This nanobody has to settle on a surface of mixed character. The target, the bacterial ribonuclease VapC, is the toxin half of a toxin-antitoxin pair. At the site, its greasy side chains (Phe14, Phe15, Leu27, Leu55, Phe58) lie among charged ones (Glu24, Glu51, Lys54, Glu61), beside a loop, Gly17 to Pro19, that offers backbone as well as side chains. A binder must cover the grease without stranding the charges.

Target sequence: MSEILVDTCVWIDFFAGRPLPRLEEALQEGRVRLSPVVAAELLSGARTGAEQKKLRAFLLELETPEFGIGHWFEVGALRQKLMKRGLQVSTPDAHVAQAALDGGGSLYSFDKIFQKMAAWIPLKIIV

Starting nanobody: QVQLQESGGGLVQAGGSLRLSCAASGYTVDDMYVGWYRQAPGKEREFVAAISWLGGTYYADSVKGRFTISRDNAKNTVYLQMNSLKPEDTAVYYCAARLLPNVGTYYWGQGTQVTVSS

Co-folded model of the target and the binder:
Amino acid sequence: MSEILVDTCVWIDFFAGRPLPRLEEALQEGRVRLSPVVAAELLSGARTGAEQKKLRAFLLELETPEFGIGHWFEVGALRQKLMKRGLQVSTPDAHVAQAALDGGGSLYSFDKIFQKMAAWIPLKIIV
Amino acid sequence: QVQLQESGGGLVQAGGSLRLSCAASGYTVDDMYVGWYRQAPGKEREFVAAISWLGGTYYADSVKGRFTISRDNAKNTVYLQMNSLKPEDTAVYYCAARLLPNVGTYYWGQGTQVTVSS
Repeated sequence: MSEILVDTCVWIDFFAGRPLPRLEEALQEGRVRLSPVVAAELLSGARTGAEQKKLRAFLLELETPEFGIGHWFEVGALRQKLMKRGLQVSTPDAHVAQAALDGGGSLYSFDKIFQKMAAWIPLKIIV
Repeated sequence: QVQLQESGGGLVQAGGSLRLSCAASGYTVDDMYVGWYRQAPGKEREFVAAISWLGGTYYADSVKGRFTISRDNAKNTVYLQMNSLKPEDTAVYYCAARLLPNVGTYYWGQGTQVTVSS
């Protein structure tokens, strides 16, 4: 099973009504993985309690991998590696990249930073 | 069981307006993603507009500024207001819905013909 980690920007477009057939297929096939950081970012964008409740219900149906302290050590190491290559990567973006790598390397994101990271790490970017 | 009934199609001259309706039964439109799609003869079905269960709206570039999607929860109906119609808008228009949490399952209406004459 080819797991896909889905970044916040993709979810935002999906919830705004944009048709995203590749996301829909992955959802139907149970291949989508949700980061806790992405979940937090999405919930902070909800404008009303009713929106937040609907969003929680949806996100709770998704598989969320577990991340212990070892993952966050790897995130720090990844940021350091990329900074040495001249890439300034935020901790959330490094976490998203590392989480995708841990799940087979597939990441769905519109953010160009991940394509830059893919020059140095085996990240497969879905756009 | 969710059912969708389109209405409001017809023949109109270029520059005119039509309003399509997608009446839903079996589930509240407030909890649906509802999209409009269209298919002209010999062409692939294409996306037109959608309204999400969170109220966000999204439009294909070809209709942006001319078409408006809206939702009336009291009537359990989604509308597509089509203004400044062009002959290129001629197609069968379908509404389609997805429910939470079944985002991959589409429910389709039967389609309604829109014909725009020059």

In the starting model, the binder's Asp30 and Asp31 (CDR1) paired with target Lys54, and Arg98 (CDR3) with target Glu24. Binder Trp53 and Leu54 (CDR2) covered Phe15, while Leu100 and Val103 (CDR3) covered Phe58. Everything here, structures and outcomes alike, is computed: the verdicts reflect how good each interface looks to a predictor, and no experiment stands behind them. Each mutant was built on the best design so far, and its edits were kept only if it came out ahead.

## Leu54Ile/Gly56Asn

Both edits fell in CDR2. Leu54 lay against target Phe15, Glu51 and Lys54; Gly56 only grazed Ala16. The mutant came out far behind in the prediction, and the starting design stayed in place. No reliable model of the new contacts emerged, so the cause stays open, as does each edit's share.

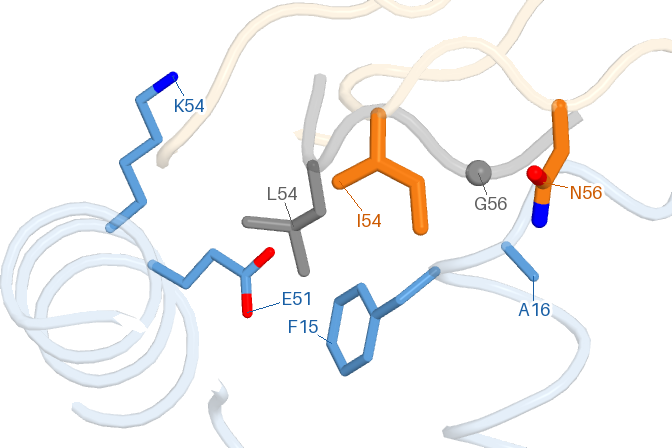
Leu54Ile/Gly56Asn near target Phe15, Ala16, Glu51 and Lys54, with the old side chains gray, the new ones orange and the target's residues blue. Only one of the repeated predictions is pictured each time, with dashes for its possible hydrogen bonds; some don't hold up in repeat predictions, and the text doesn't count them.

## Ser52Met/Pro101Tyr

Ser52 sat in CDR2 and Pro101 in CDR3. This pair was predicted to be damaging, and neither edit was kept. Ser52 had hydrogen-bonded through its side chain to the backbone of target Phe15, and Pro101 had lightly touched Glu61. Methionine cannot replace serine's hydroxyl, which may have contributed, but the new placement was too uncertain to read.

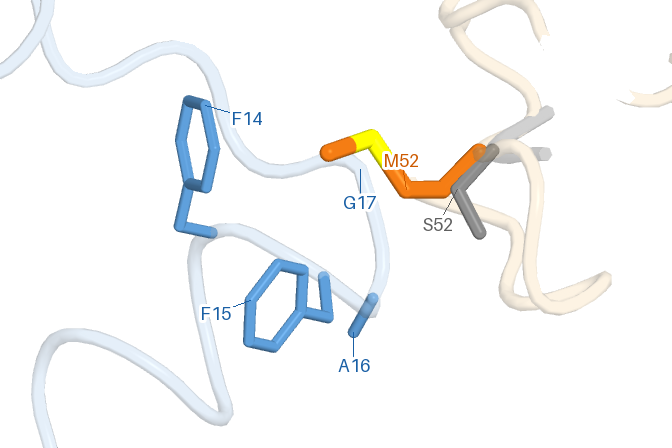
Ser52Met near target Phe14, Phe15, Ala16 and Gly17.

## Gly104Thr/Tyr106Phe

Here two CDR3 positions changed together. The mutant came out ahead in the prediction and became the best design so far. Gly104 had scarcely met target Gln28; Thr104 packed against it. Tyr106 had hydrogen-bonded to target Glu24 and packed on it, whereas Phe106 held no lasting contact. The added side chain at 104 may have outweighed that loss, though the pair was never separated.

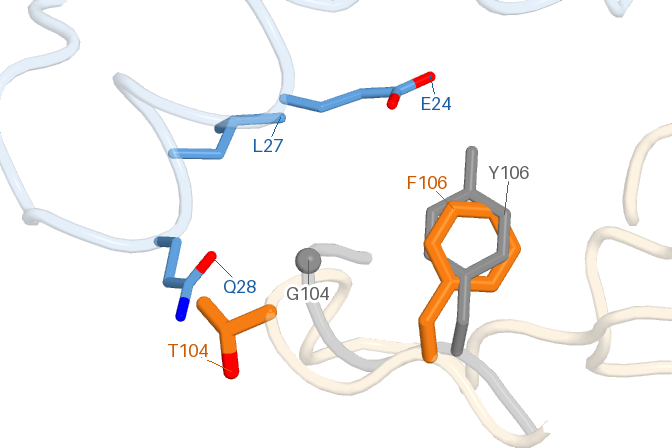
Gly104Thr/Tyr106Phe near target Glu24, Leu27 and Gln28.

## Trp53Phe/Phe106Leu

One edit trimmed a large CDR2 aromatic; the other altered CDR3 position 106 again. Together they were predicted to be advantageous, and both were carried forward. Trp53 had covered target Phe14, Phe15, Lys54 and Phe58. Phe53 kept Phe15 and Phe58, along with its backbone hydrogen bond to Lys54. Binder Tyr33 now packed on Phe14 and hydrogen-bonded to the backbone of Phe14 and Arg18 as well as Gly17. The smaller ring may have made room for this, but position 106 had no steady contact before or after, so its part is unclear.

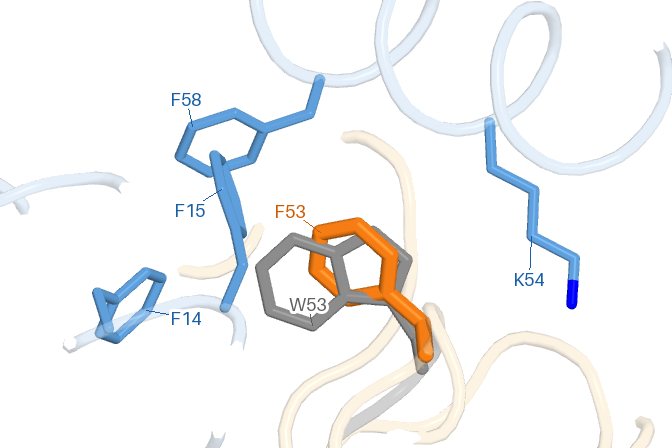
Trp53Phe near target Phe14, Phe15, Lys54 and Phe58.

## Tyr33Ser/Thr104Ala

These edits shortened one side chain in CDR1 and one in CDR3. The result was far behind the best design so far, which stood unchanged. Ser33 held none of Tyr33's contacts with target Phe14, Gly17 and Arg18, and Ala104 only brushed Leu27 and Gln28. Serine keeps a hydroxyl but has no aromatic ring, so lost reach and packing are a likely reason, with the two edits' shares unresolved.

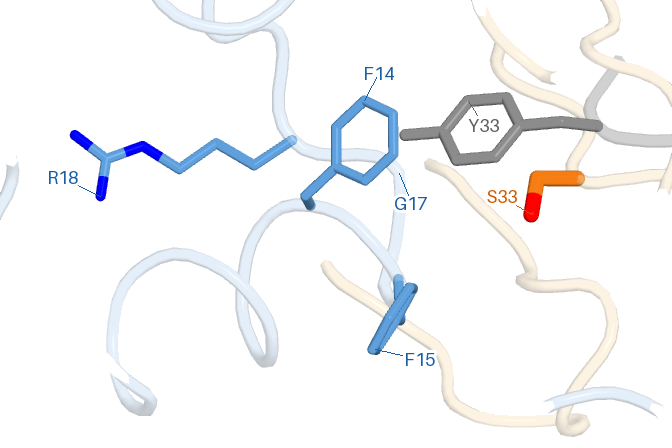
Tyr33Ser near target Phe14, Phe15, Gly17 and Arg18.

## Gly56Asn

This CDR2 edit, seen earlier in a pair, was now tried alone. It came out behind in the prediction and was dropped. Oddly, Asn56 gained contacts: its side chain hydrogen-bonded to the backbone of target Phe15 and packed on Ala16, where Gly56 had only grazed the surface. Meanwhile, binder Thr57 lost its backbone hydrogen bond with Ala16, and the binder's Arg71 came near the like-charged Lys54. The contacts do not settle which change mattered.

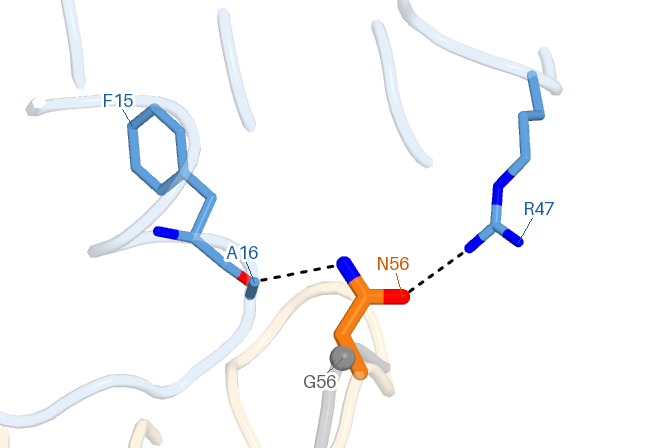
Gly56Asn near target Phe15, Ala16 and Arg47.

## Leu100Ser/Pro101Ile

Two neighbors in CDR3 changed, one from greasy to polar. The mutant was predicted to be tolerated, coming out about level, and the best design so far was retained. Leu100 had packed on target Lys54 and Phe58; Ser100 touched its surroundings only lightly. Ile101 kept the packing on Glu61 but not on Ala57. Binder Asn102 gained a backbone hydrogen bond to Glu61, while Asp31 lost its salt bridge with Lys54. Such gains and losses may have roughly cancelled.

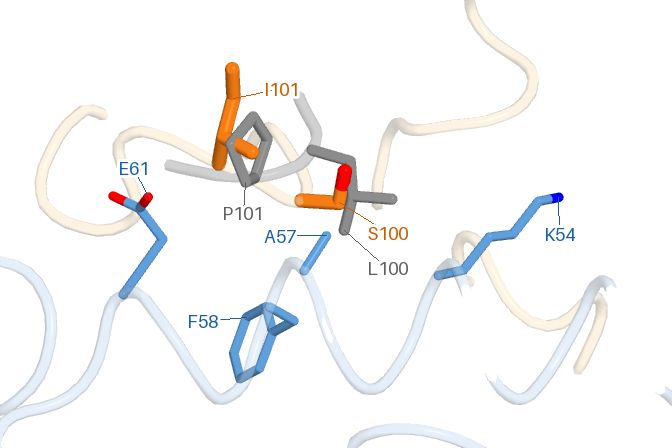
Leu100Ser/Pro101Ile near target Lys54, Ala57, Phe58 and Glu61.

## Arg98Ser

A single CDR3 edit replaced a long, positive side chain with a short, neutral one. It was predicted to be strongly damaging, so Arg98 stayed. Arg98 had packed on target Glu24 and formed a salt bridge with it; Ser98 made no steady contact. Losing the positive partner for Glu24 is the likeliest reason, although Asp31's salt bridge with Lys54 also disappeared.

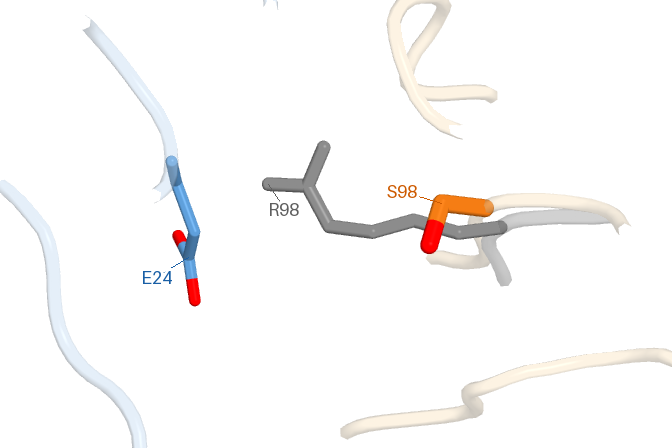
Arg98Ser near target Glu24.

## Asp30Tyr/Gly56Gln

In CDR1 an acid became an aromatic, and in CDR2 glycine gave way to a longer polar residue. This mutant fell far behind, and neither edit was kept. Tyr30 still packed on target Lys54 and kept the backbone hydrogen bond, but without a negative charge it could not keep the salt bridge. Gln56 packed on Ala16. The missing charge may explain part of the drop; Gly56 had already fared poorly as asparagine, so the blame may be shared.

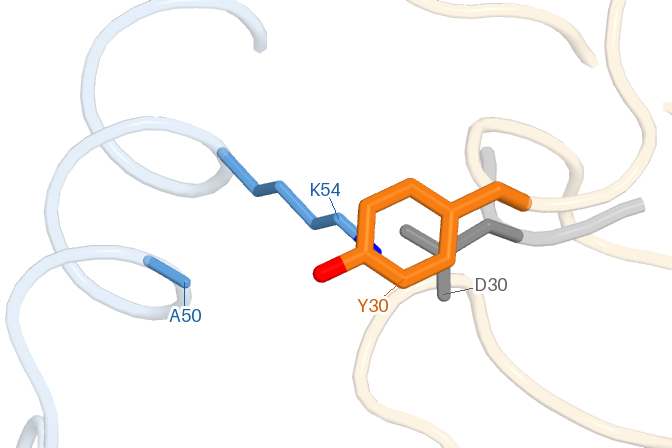
Asp30Tyr near target Ala50 and Lys54.

## Leu100Trp/Val103Leu

Both CDR3 edits enlarged greasy side chains. The mutant came out behind in the prediction, leaving the best design so far as it was. Trp100 packed on target Ala57 and Phe58 but gave up Lys54, while Leu103 kept Phe58 and added Phe14. Elsewhere, binder Tyr33 lost its hydrogen bond to the backbone of Phe14. Extra bulk may have disturbed neighboring contacts, but the two edits cannot be told apart.

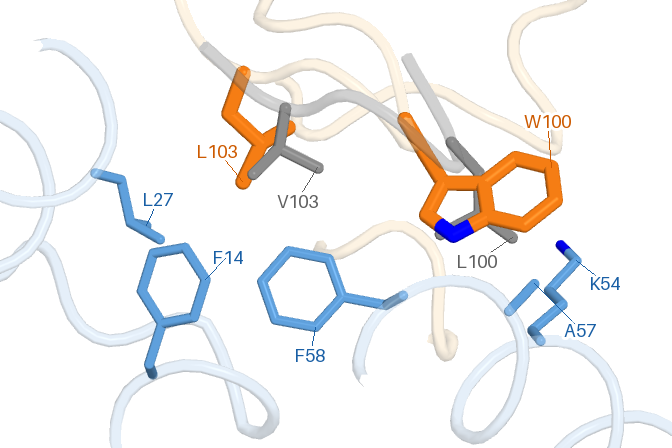
Leu100Trp/Val103Leu near target Phe14, Leu27, Lys54, Ala57 and Phe58.

## Phe53Tyr/Tyr58Phe

In CDR2, one position gained a hydroxyl and the other lost one. The pair was predicted to be highly damaging and was discarded. Tyr53 kept the packing on target Phe15 and Phe58, added Lys54, and hydrogen-bonded through its side chain to that lysine's backbone. Phe58 of the binder still packed on Gly17, Arg18 and Pro19. The contacts looked as good as before, or better, so they do not explain the result.

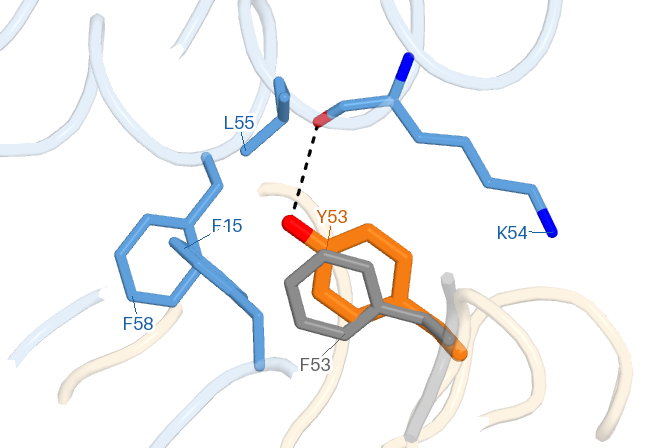
Phe53Tyr near target Phe15, Lys54, Leu55 and Phe58.

## Pro101Gly

This edit removed a rigid, greasy side chain from CDR3. It came out far ahead in the prediction and became the best design so far. Pro101 had packed on target Ala57 and Glu61. In its place, the backbones of Gly101, Asn102 and Val103 all hydrogen-bonded to Glu61. Glycine's small size and flexibility may have let the loop settle there, a gain that apparently outweighed losing Asp31's salt bridge and two of Tyr33's hydrogen bonds.

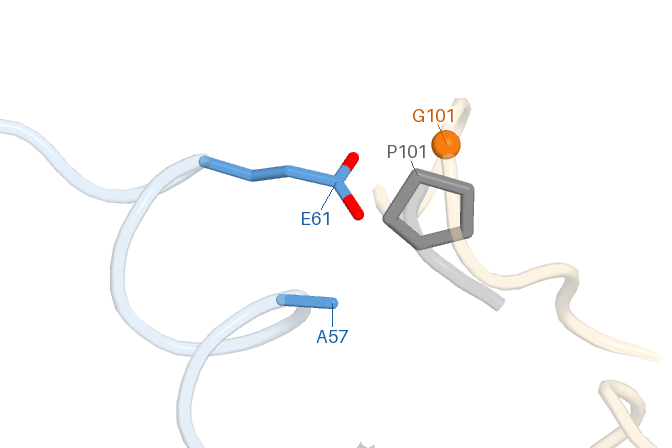
Pro101Gly near target Ala57 and Glu61.

## Tyr33Asn

CDR1 position 33 was edited again, this time alone. The mutant was predicted to be damaging, and Tyr33 was kept. Tyr33 had packed on target Phe14 and Gly17 and hydrogen-bonded to the backbone of Phe14; Asn33 merely grazed Phe14. The backbone hydrogen bonds from CDR3 to Glu61 vanished too. As with serine, a small polar side chain probably could not replace the aromatic ring.

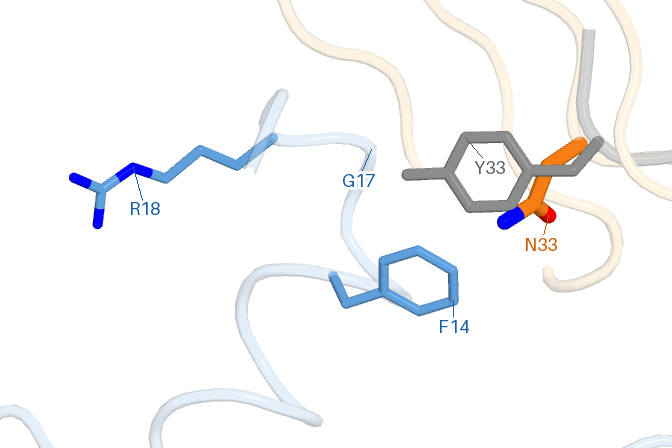
Tyr33Asn near target Phe14, Gly17 and Arg18.

## Ala50Arg/Arg98Ser

These edits placed an arginine in CDR2 and removed one from CDR3. The mutant came out far behind, so both were rejected. Arg50 did form a salt bridge with target Glu24 and packed on Gly17 and Pro19, while Ser98 lost Arg98's salt bridge and its packing on Leu27. Restoring the charge pair from another position evidently did not rescue the prediction, perhaps because Arg98's packing was still missing.

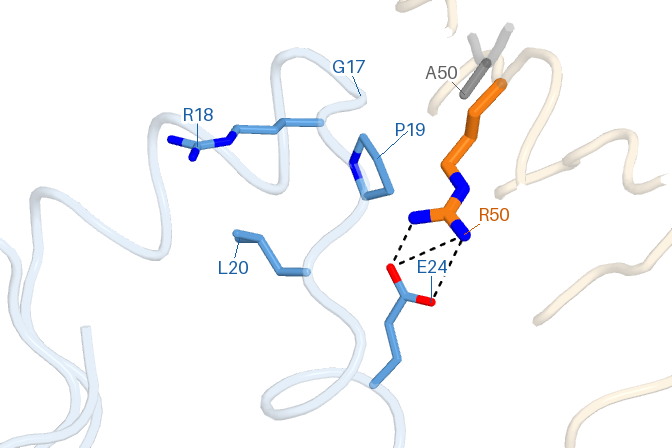
Ala50Arg near target Gly17, Arg18, Pro19, Leu20 and Glu24.

## Ser52Arg/Leu100Phe

One CDR2 edit brought in bulk and charge; one CDR3 edit swapped a greasy chain for an aromatic. Together they were predicted to be severely damaging, and the best design so far held. Ser52 had bonded to the backbone of target Phe15 and packed on it, and Leu100 had covered Lys54 and Phe58. Arginine's size may have suited Ser52's place poorly, but the new contacts could not be modelled reliably.

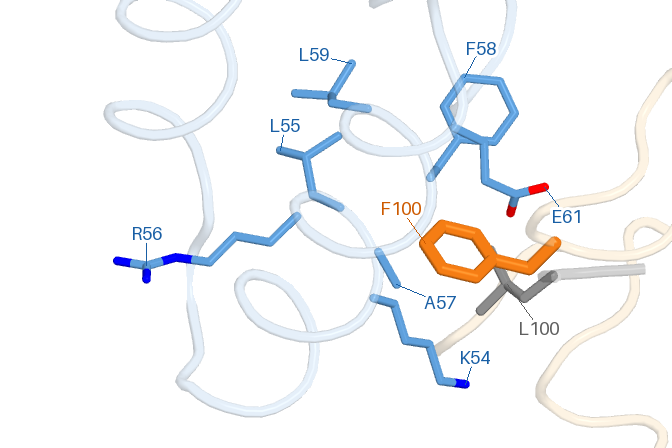
Leu100Phe, laid onto the earlier design's pose, near target Lys54, Phe58 and Glu61.

## Asn102Lys

The last position edited lay in CDR3, where a neutral side chain became positive. It was predicted to be tolerated, about level with the best design so far, and was not carried forward. Both Asn102 and Lys102 hydrogen-bonded to target Glu61 through the backbone. That shared contact does not depend on the side chain, which probably explains the indifference.

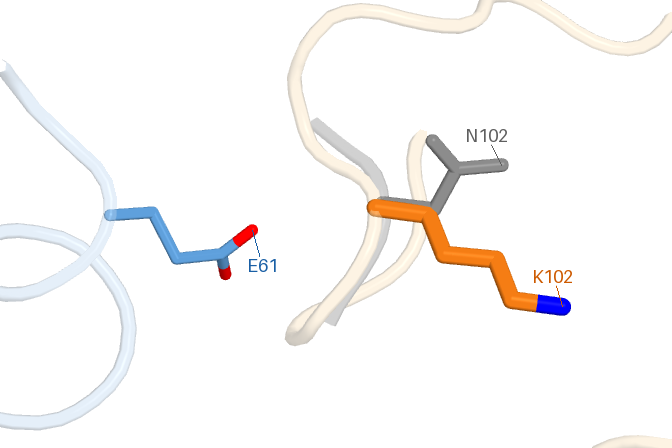
Asn102Lys near target Glu61.

## The design that remained

The overall best was the Pro101Gly mutant, which also carried Trp53Phe, Gly104Thr and leucine at position 106. It came out far ahead of the starting design, with a confidently predicted interface.

Final nanobody: QVQLQESGGGLVQAGGSLRLSCAASGYTVDDMYVGWYRQAPGKEREFVAAISFLGGTYYADSVKGRFTISRDNAKNTVYLQMNSLKPEDTAVYYCAARLLGNVTTLYWGQGTQVTVSS

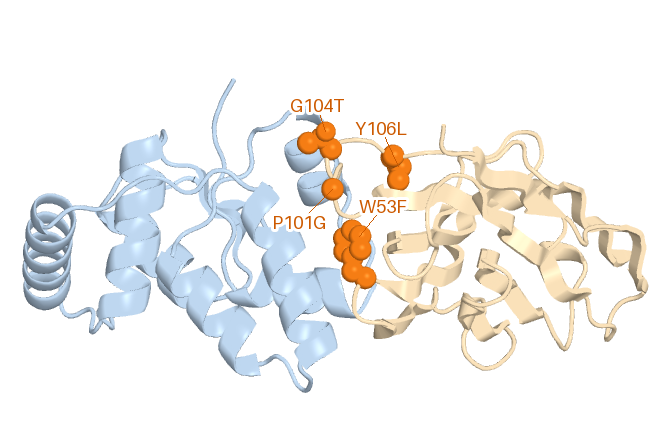
The whole final complex, with the target pale blue, the binder pale orange and the side chains that differ from the start shown as orange spheres.

## What this site wants from a binder

The predictions favor a large aromatic with a hydroxyl at binder position 33, against target Phe14 and Gly17; serine and asparagine both fell short. They favor a positive, extended side chain at 98 to meet Glu24, and probably an acid at 30 for Lys54, though that was tested only in a pair. Position 101 favored glycine, with the loop's backbone turned to Glu61, while 102 accepted either side chain tried.

Phenylalanine at 53 and threonine at 104 arrived in successful pairs, so their individual worth is less certain. Small serine at 52 looks safer than methionine or arginine, again from pairs only. At 100, larger aromatics appeared in losing pairs, yet serine appeared in a neutral one, so leucine is a reasonable choice rather than a proven need. What to avoid is clearer: side chains added at Gly56, which never came out ahead, and the loss of charge at 98. More contacts did not always mean a better prediction.